Designing a minibinder against an SCP domain-containing protein from Trichostrongylidae

This site on an SCP domain-containing protein from Trichostrongylidae poses a problem of mixed chemistry. A strand offers backbone hydrogen bonds, while nearby helices and loops set aromatic and aliphatic side chains among histidines and charges of both signs. A binder must cover the nonpolar surface and also supply partners for the polar groups it shields from water. All structures and outcomes here come from computational prediction, not from experiment.

Target sequence: MSSLATVAILTLLSTSGHASMCPDTNGMSDEVRQTFVNKHNTYRTLVAKGEAKNAKEIGGYAPKAARMLKVKYDCAIEENTMNFAKKCVFAHNSYSDRNNWGQNLYMTSILKQNKTVAAAESVDLWFDELQQNGVPYDNVMTMEVFNRGVGHYTQVVWQWSNKIGCAVEWCSDMTFVACEYDSAGNYMGMPIYEVGNPCTNNEDCKCTNCVCSRDEALCIAP

Starting minibinder, 63 residues: MVTQLSRNTYLIQAPNYDEFFRELEELPRRLGIDPGTEIRMISEEPGDSDDDAASVIVTFDEQ

This is the structural model for those sequences.
């Protein structure tokens, strides 16, 4: 019967290419997910190599990172982030509502912005705080540093935030982006990342079963 | 409090988001910005606080 062929075709189409990065999650495509991951890791690499310009008033570049962790996408974090973003309220929710995960928010008044564009622009704008507002060379988070307006940048490059999940939501009044981070960054008194020359061998990562990606200047955790 | 960061970008710090949105609503008029100007915003959060304070960077798109 033609209905059996239709079911087989739909099944093949739903499995053609490769498995989705996450179980069925409304409104997120693998292209959008990969954009968030690639943008974070590109900027983490840029910082780790000492190639990210600091603000003019501070001068120079953010210091190199000794063992910056490569970010991986996490589907449980994405689910929490999407449930938050669907409420279409531009305000941070409590840490307890997001399993103590960190959070970066972005919006544009452009309605129904292409979600891949929104993902890229959000990370770009978060990271741009380094060059716009500046981070002192001691690379330690304090309330004084936070009040410079650099808290999105520091979360993007927070060494120990190695899992992310994100959402792009078309709200009635905005295109809304959120990313959540495990572990949360921006804790007062902590370095943003450990300063030093990037890893050259796996041992330099100082974590169990980690791999040094020399080309990326990143440490990859299992 | 409103601090200008660049030509079209402002840091708005308020005790809560209600006060932030009230400040944001009035800011274009005070600055002579067309109220239909598109905006982008990013909201900042410290890692060890659940206080209600808002710290938001607002960019008004160029004409």
């Amino acid at each position: 019967m033609s209905s059996l062929a239709t079911v087989a075709i739909l099944t093949l189409l739903s499995t053609s290419g490769h498995a989705s990065m996450c179980p069925d999650t409304n409104g997120m495509s693998d292209e959008v997910r990969q954009t968030f991951v690639n943008k974070h890791n590109t900027y983490r690499t840029l910082v780790a190599k000492g190639e990210a310009k600091n603000a003019k008033e501070i001068g120079g570049y953010a210091p190199k990172a000794a063992r910056m962790l490569k970010v991986k996408y996490d589907c449980a974090i994405e689910e929490n982030t999407m449930n938050f973003a669907k409420k279409c309220v531009f305000a941070h929710n409590s840490y307890s509502d997001r399993n103590n995960w960190g959070q970066n928010l972005y919006m544009t008044s452009i309605l129904k912005q292409n979600k891949t564009v929104a993902a890229a622009e959000s990370v770009d704008l978060w990271f741009d705080e380094l060059q716009q507002n500046g981070v002192p060379y001691d690379n330690v988070m304090t309330m004084e540093v936070f009040n410079r307006g650099v808290g999105h940048y520091t979360q993007v490059v927070w060494q120990w935030s190695n899992k992310i999940g994100c959402a792009v939501e078309w709200c009635s009044d905005m295109t809304f982006v959120a990313c959540e981070y495990d572990s949360a960054g921006n804790y007062m008194g902590m370095p943003i990342y450990e300063v030093g020359n990037p890893c050259t061998n796996n041992e330099d990562c100082k974590c169990t079963n980690c791999v040094c990606s020399r080309d990326e200047a990143l440490c990859i955790a299992p | 409090m409103v601090t200008q960061l660049s030509r079209n970008t402002y840091l708005i710090q308020a005790p809560n988001y209600d006060e932030f949105f009230r400040e944001l609503e009035e800011l274009p008029r005070r600055l002579g910005i067309d109220p239909g100007t598109e905006i982008r915003m990013i909201s900042e959060e410290p890692g060890d606080s659940d206080d209600d304070a808002a710290s938001v960077i607002v960019t008004f798109d160029e004409q």

The binder lays its third strand, I39 to E44, along the target, pairing backbone to backbone with target M107 and S109. The following loop reaches target Y95, R98 and N186, while the binder's first helix meets target F90 and A91. Each mutant is made from, and compared with, the best design so far, called the template. All replacements are in the binder.

1. With Y17->R, the modelled interface deteriorates sharply. The tyrosine, in the first helix, rests against target A91. The arginine mutant cannot be placed reliably on the target, so its contacts are unknown. A flexible, charged side chain is probably a poor substitute for a ring beside this small nonpolar residue. The starting design remains the template.

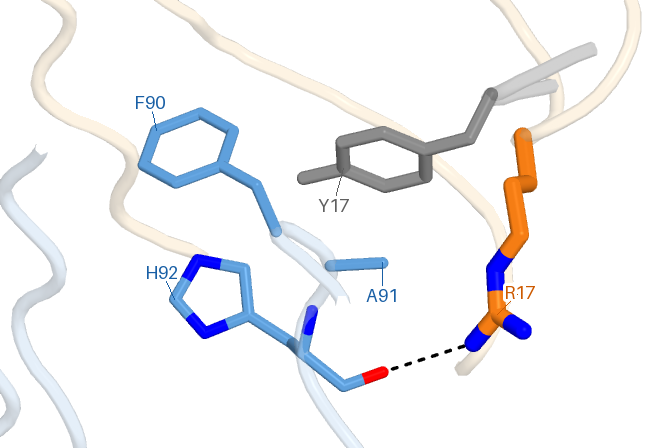
Y17->R beside target F90, A91 and H92, with the old side chain in gray, the new one in orange and target residues in blue. Dashes in these pictures mark polar contacts in a single prediction; a bond that most other predictions lack is treated as absent in the text.

2. The modelled interface deteriorates with E45->D, and the replacement is dropped. In the loop after the third strand, E45 hydrogen-bonds to target H92 and Y95 and forms a salt bridge with target R98. Aspartate, one methylene shorter, keeps the salt bridge but no longer reaches Y95, and the loop loses its backbone hydrogen bonds to target Y95 and N186. Reach seems to matter as well as charge, and gains elsewhere, including a salt bridge from binder R40 to target E121, do not compensate.

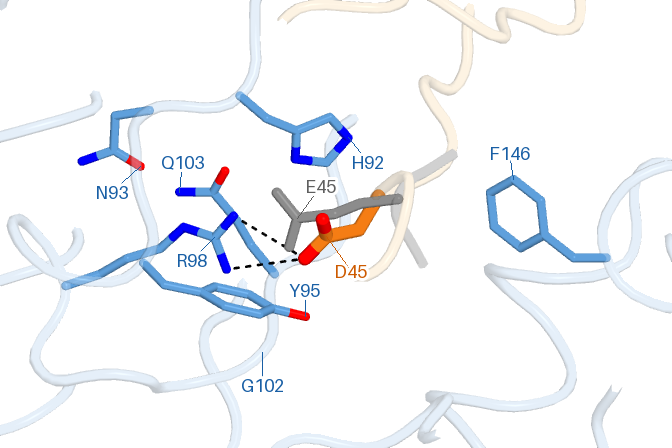
E45->D among target H92, Y95, R98 and F146.

3. E45->S makes the modelled interface deteriorate severely, leaving the template as it is. Serine still touches target H92, but gives up the glutamate's hydrogen bonds and its salt bridge to target R98. Taken with the aspartate mutant, this suggests that length and negative charge each contribute here.

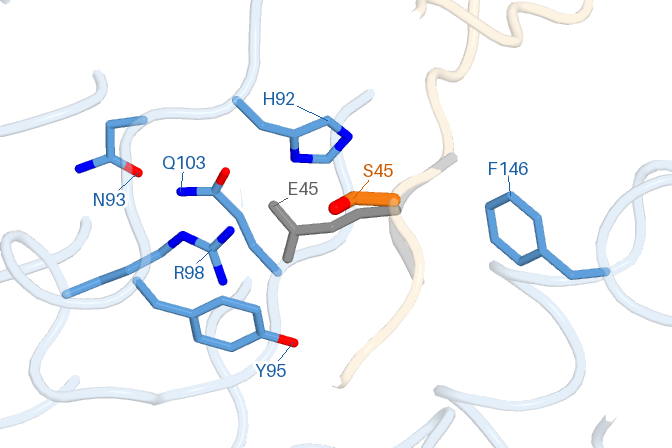
E45->S with target H92, Y95 and R98 in view.

4. After Y17->F, the modelled interface holds steady, and the template keeps its tyrosine. Phenylalanine preserves the contact with target A91 and also lies against target F90 and H92, while binder R40 pairs with target E121. The added contacts bring no clear benefit, but the tyrosine hydroxyl appears dispensable.

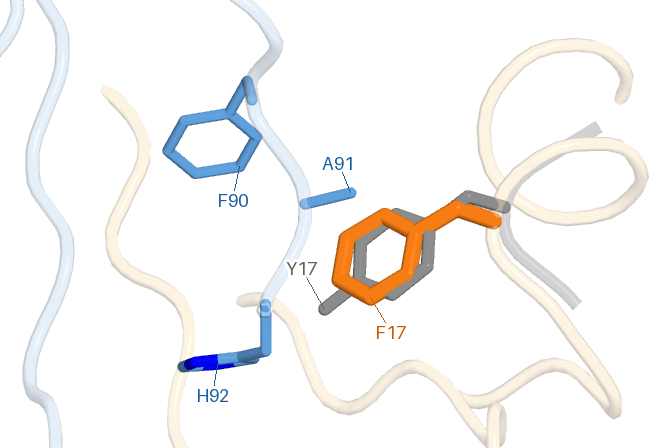
Y17->F next to target F90, A91 and H92.

5. Y17->H causes the modelled interface to deteriorate greatly and is discarded. Histidine touches target A91 just as tyrosine does, so the contacts do not explain the loss. One reading that fits arginine, phenylalanine and histidine alike is that this helix position prefers a largely nonpolar, six-membered ring.

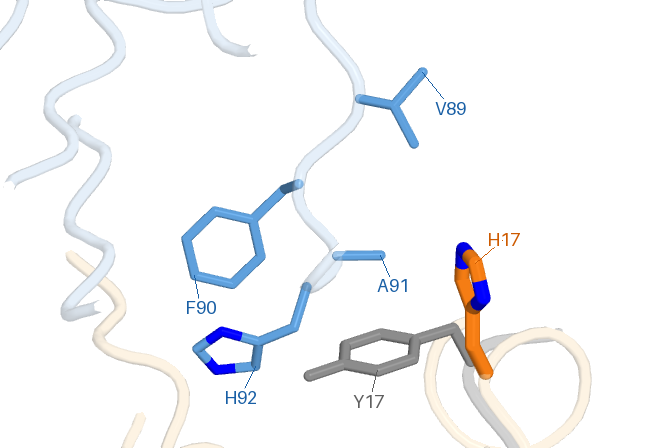
Y17->H alongside target V89, F90, A91 and H92.

6. In the E44->K mutant, the modelled interface deteriorates steeply, so glutamate stays. At the end of the third strand, E44 lies against target F146, G149, G151 and H152 and hydrogen-bonds to the backbone of G151, although it is close to the negative charge of target E129. Lysine removes that repulsion and extends to target Q103, N104 and Q155. However, it loses the G151 bond, and binder E45 loses its backbone bond to target N186. A long cationic side chain may fit this pocket poorly.

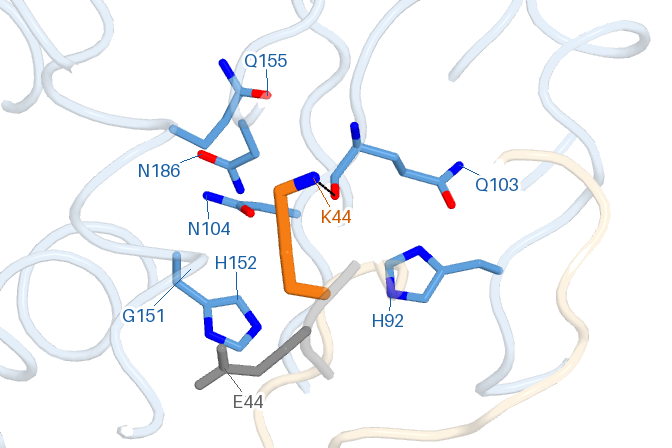
E44->K amid target Q103, N104, G151, H152 and Q155.

7. S49->N leaves the modelled interface essentially unchanged and is not adopted. Serine and asparagine both merely graze target Y95 from this loop position, which probably gives either side chain little influence.

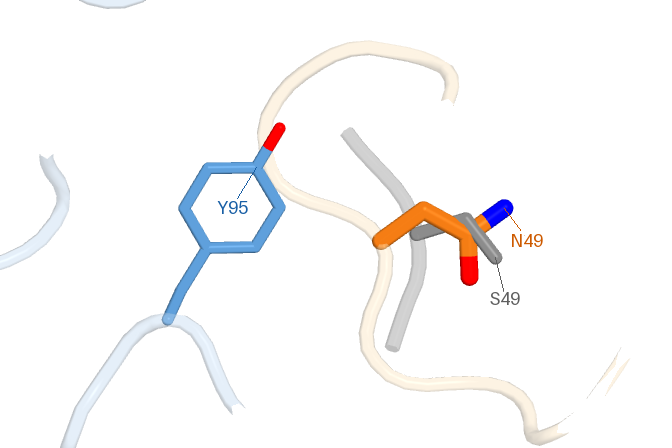
S49->N near target Y95.

8. With E38->W, the modelled interface deteriorates, and the template stands. E38, in the loop leading into the third strand, has only glancing contact with target S109 and I110. Tryptophan settles against I110, but binder S43 loses its packing against target H92. The bulky ring may gain its contact at the cost of how the strand sits farther along.

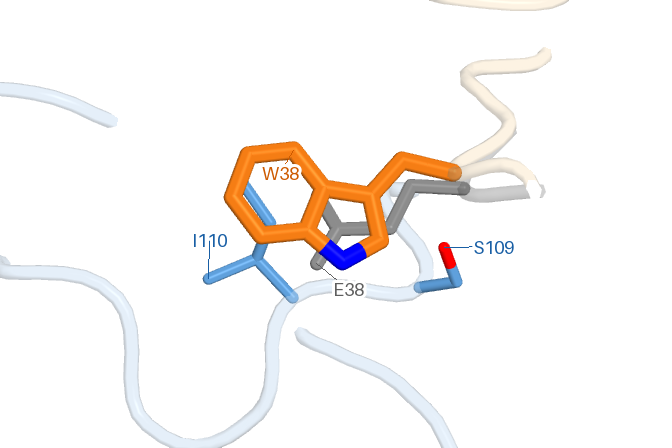
E38->W beside target S109 and I110.

9. The modelled interface deteriorates drastically with S43->Y, which is rejected. This third-strand serine nestles among target F90, H92 and L105, hydrogen-bonding to H92 through its hydroxyl and to target H92 and H152 through its backbone. The prediction finds no dependable arrangement for the mutant complex. Most likely, the space is too small for an aromatic ring.

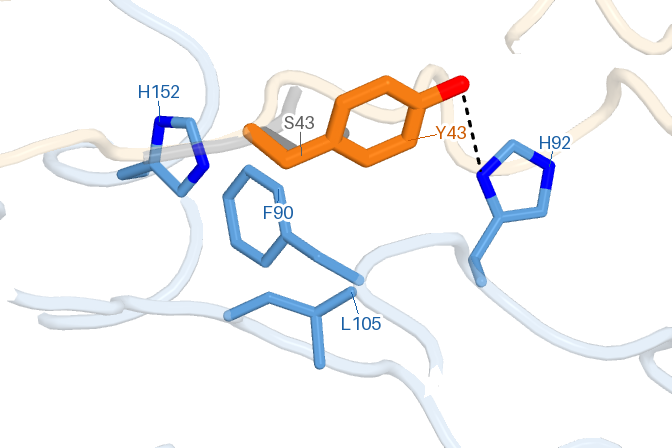
S43->Y among target F90, H92, L105 and H152.

10. D48->W makes the modelled interface deteriorate and is left behind. The loop aspartate leans on target Y187, and tryptophan touches target Y95 as well. Meanwhile, binder S43 stops packing against target H92, and binder E44 loses its hydrogen bond to target G151. As at binder position 38, extra contact in a loop seems to come at the strand's expense.

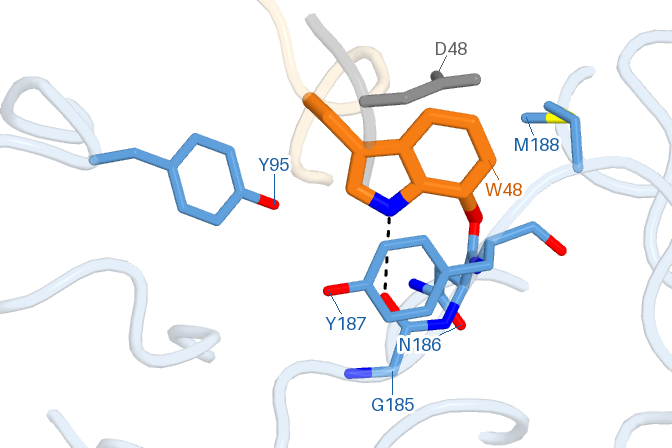
D48->W with target Y95, N186, Y187 and M188.

11. Under S43->Q, the modelled interface deteriorates sharply, so serine is retained. No trustworthy placement emerges to show what becomes of the contacts with target F90, H92 and L105. Glutamine can donate and accept hydrogen bonds, yet fares as badly as tyrosine, which points to size as the likely constraint.

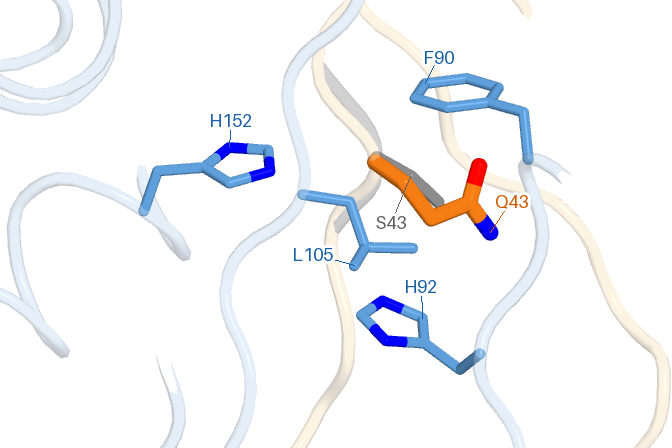
S43->Q in the vicinity of target F90, H92, L105 and H152.

12. The modelled interface is much the same after P46->A, and the template keeps proline. Alanine preserves the loop's backbone hydrogen bond to target Y95 and its contact with target F146, but no longer touches target M143. Neither that contact nor the rigid proline ring appears essential.

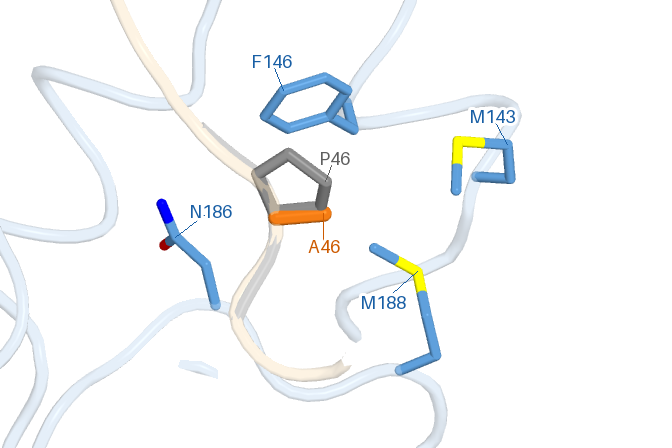
P46->A near target M143, F146, N186 and M188.

13. With E38->N, the modelled interface improves, and this mutant becomes the template. Where glutamate only brushes target S109 and I110, asparagine makes a hydrogen bond to S109. The short, neutral amide plausibly secures the start of the strand pairing, beside binder I39, without the bulk that tryptophan brings.

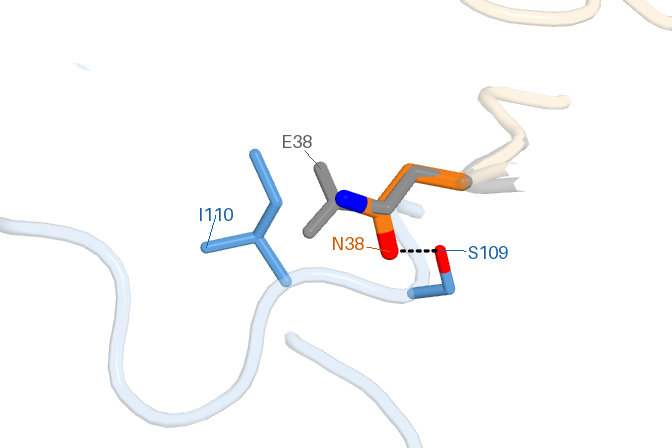
E38->N beside target S109 and I110.

14. E44->Q improves the modelled interface, making E38->N/E44->Q the template. In the preceding template, E44 hydrogen-bonds to target G151 and H152 but remains near the like charge of target E129. Glutamine keeps the bond to the G151 backbone and adds one to the backbone of target F146. Its own backbone still bonds to H152, although the side-chain bonds to that residue go, as does the contact of binder P46 with target M143. Lysine also removes the negative charge, so the likely advantage of glutamine is that it does so while keeping glutamate's shape and offering a well-placed donor.

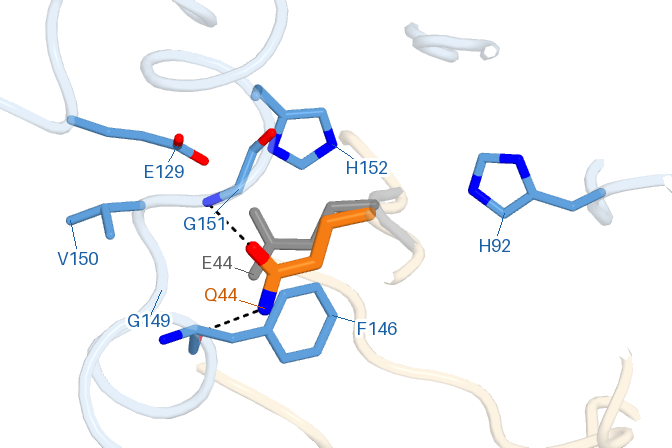
E44->Q amid target E129, F146, G151 and H152.

15. The V56->W replacement makes the modelled interface deteriorate severely and is not carried forward. Valine, on the fourth strand, sits against target F90, as do binder F21, M41 and S43. With tryptophan, the binder's position on the target becomes uncertain. The large indole may overcrowd this cluster or disturb the binder's own fold.

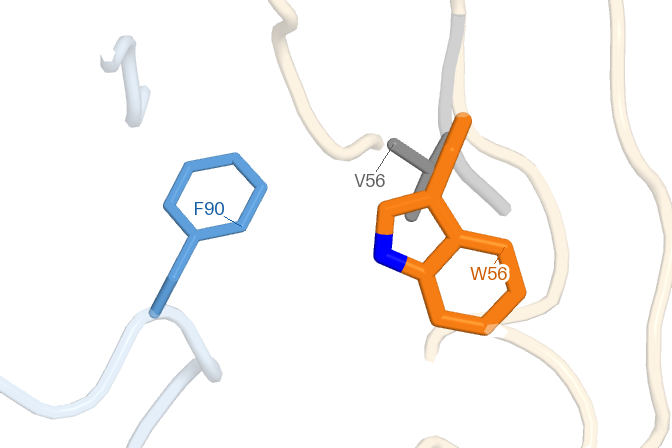
V56->W next to target F90.

16. The modelled interface improves with I42->M, which joins the template. From the third strand, methionine touches the same target residues as isoleucine: Y106, L125, W126, E129 and H152. Elsewhere, binder D50 loses contact with target S94. These contacts do not account for the gain, though an unbranched, flexible side chain may conform better to this largely nonpolar pocket.

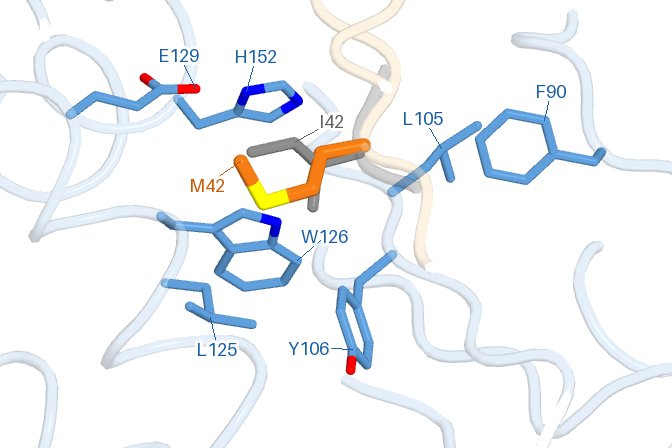
I42->M among target Y106, L125, W126, E129 and H152.

The best design overall is E38->N/I42->M/E44->Q. Its modelled interface improves greatly on that of the starting design and is predicted with confidence.

Final sequence: MVTQLSRNTYLIQAPNYDEFFRELEELPRRLGIDPGTNIRMMSQEPGDSDDDAASVIVTFDEQ

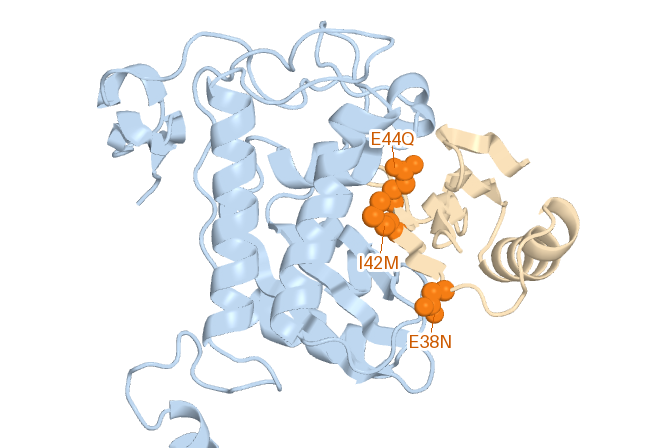
The whole final complex, with the target in pale blue, the binder in pale orange and the side chains changed by E38->N/I42->M/E44->Q as orange spheres.

For this target, the predictions favor a binder strand that pairs with the backbone of target L105, M107 and S109 and carries closely fitted side chains. They favor a short amide at binder position 38 to bond with target S109, and a flexible hydrophobe at 42 against target Y106, L125 and W126. Binder position 43 does best with a small hydroxyl side chain beside target H92, 44 with a neutral, glutamine-length amide near target E129, and 45 with an acid long enough to reach both target Y95 and R98. Around target F90 and A91, the favored binder residues are tyrosine or phenylalanine at 17 and a compact hydrophobe at 56. Binder positions 46 and 49 tolerate the modest replacements tried.

The predictions disfavor arginine or histidine at binder position 17, lysine at 44, a shorter side chain at 45, and added bulk at 43 or 56. They also argue against tryptophan at binder positions 38 and 48, where new packing at the margins comes with lost contacts along the central strand.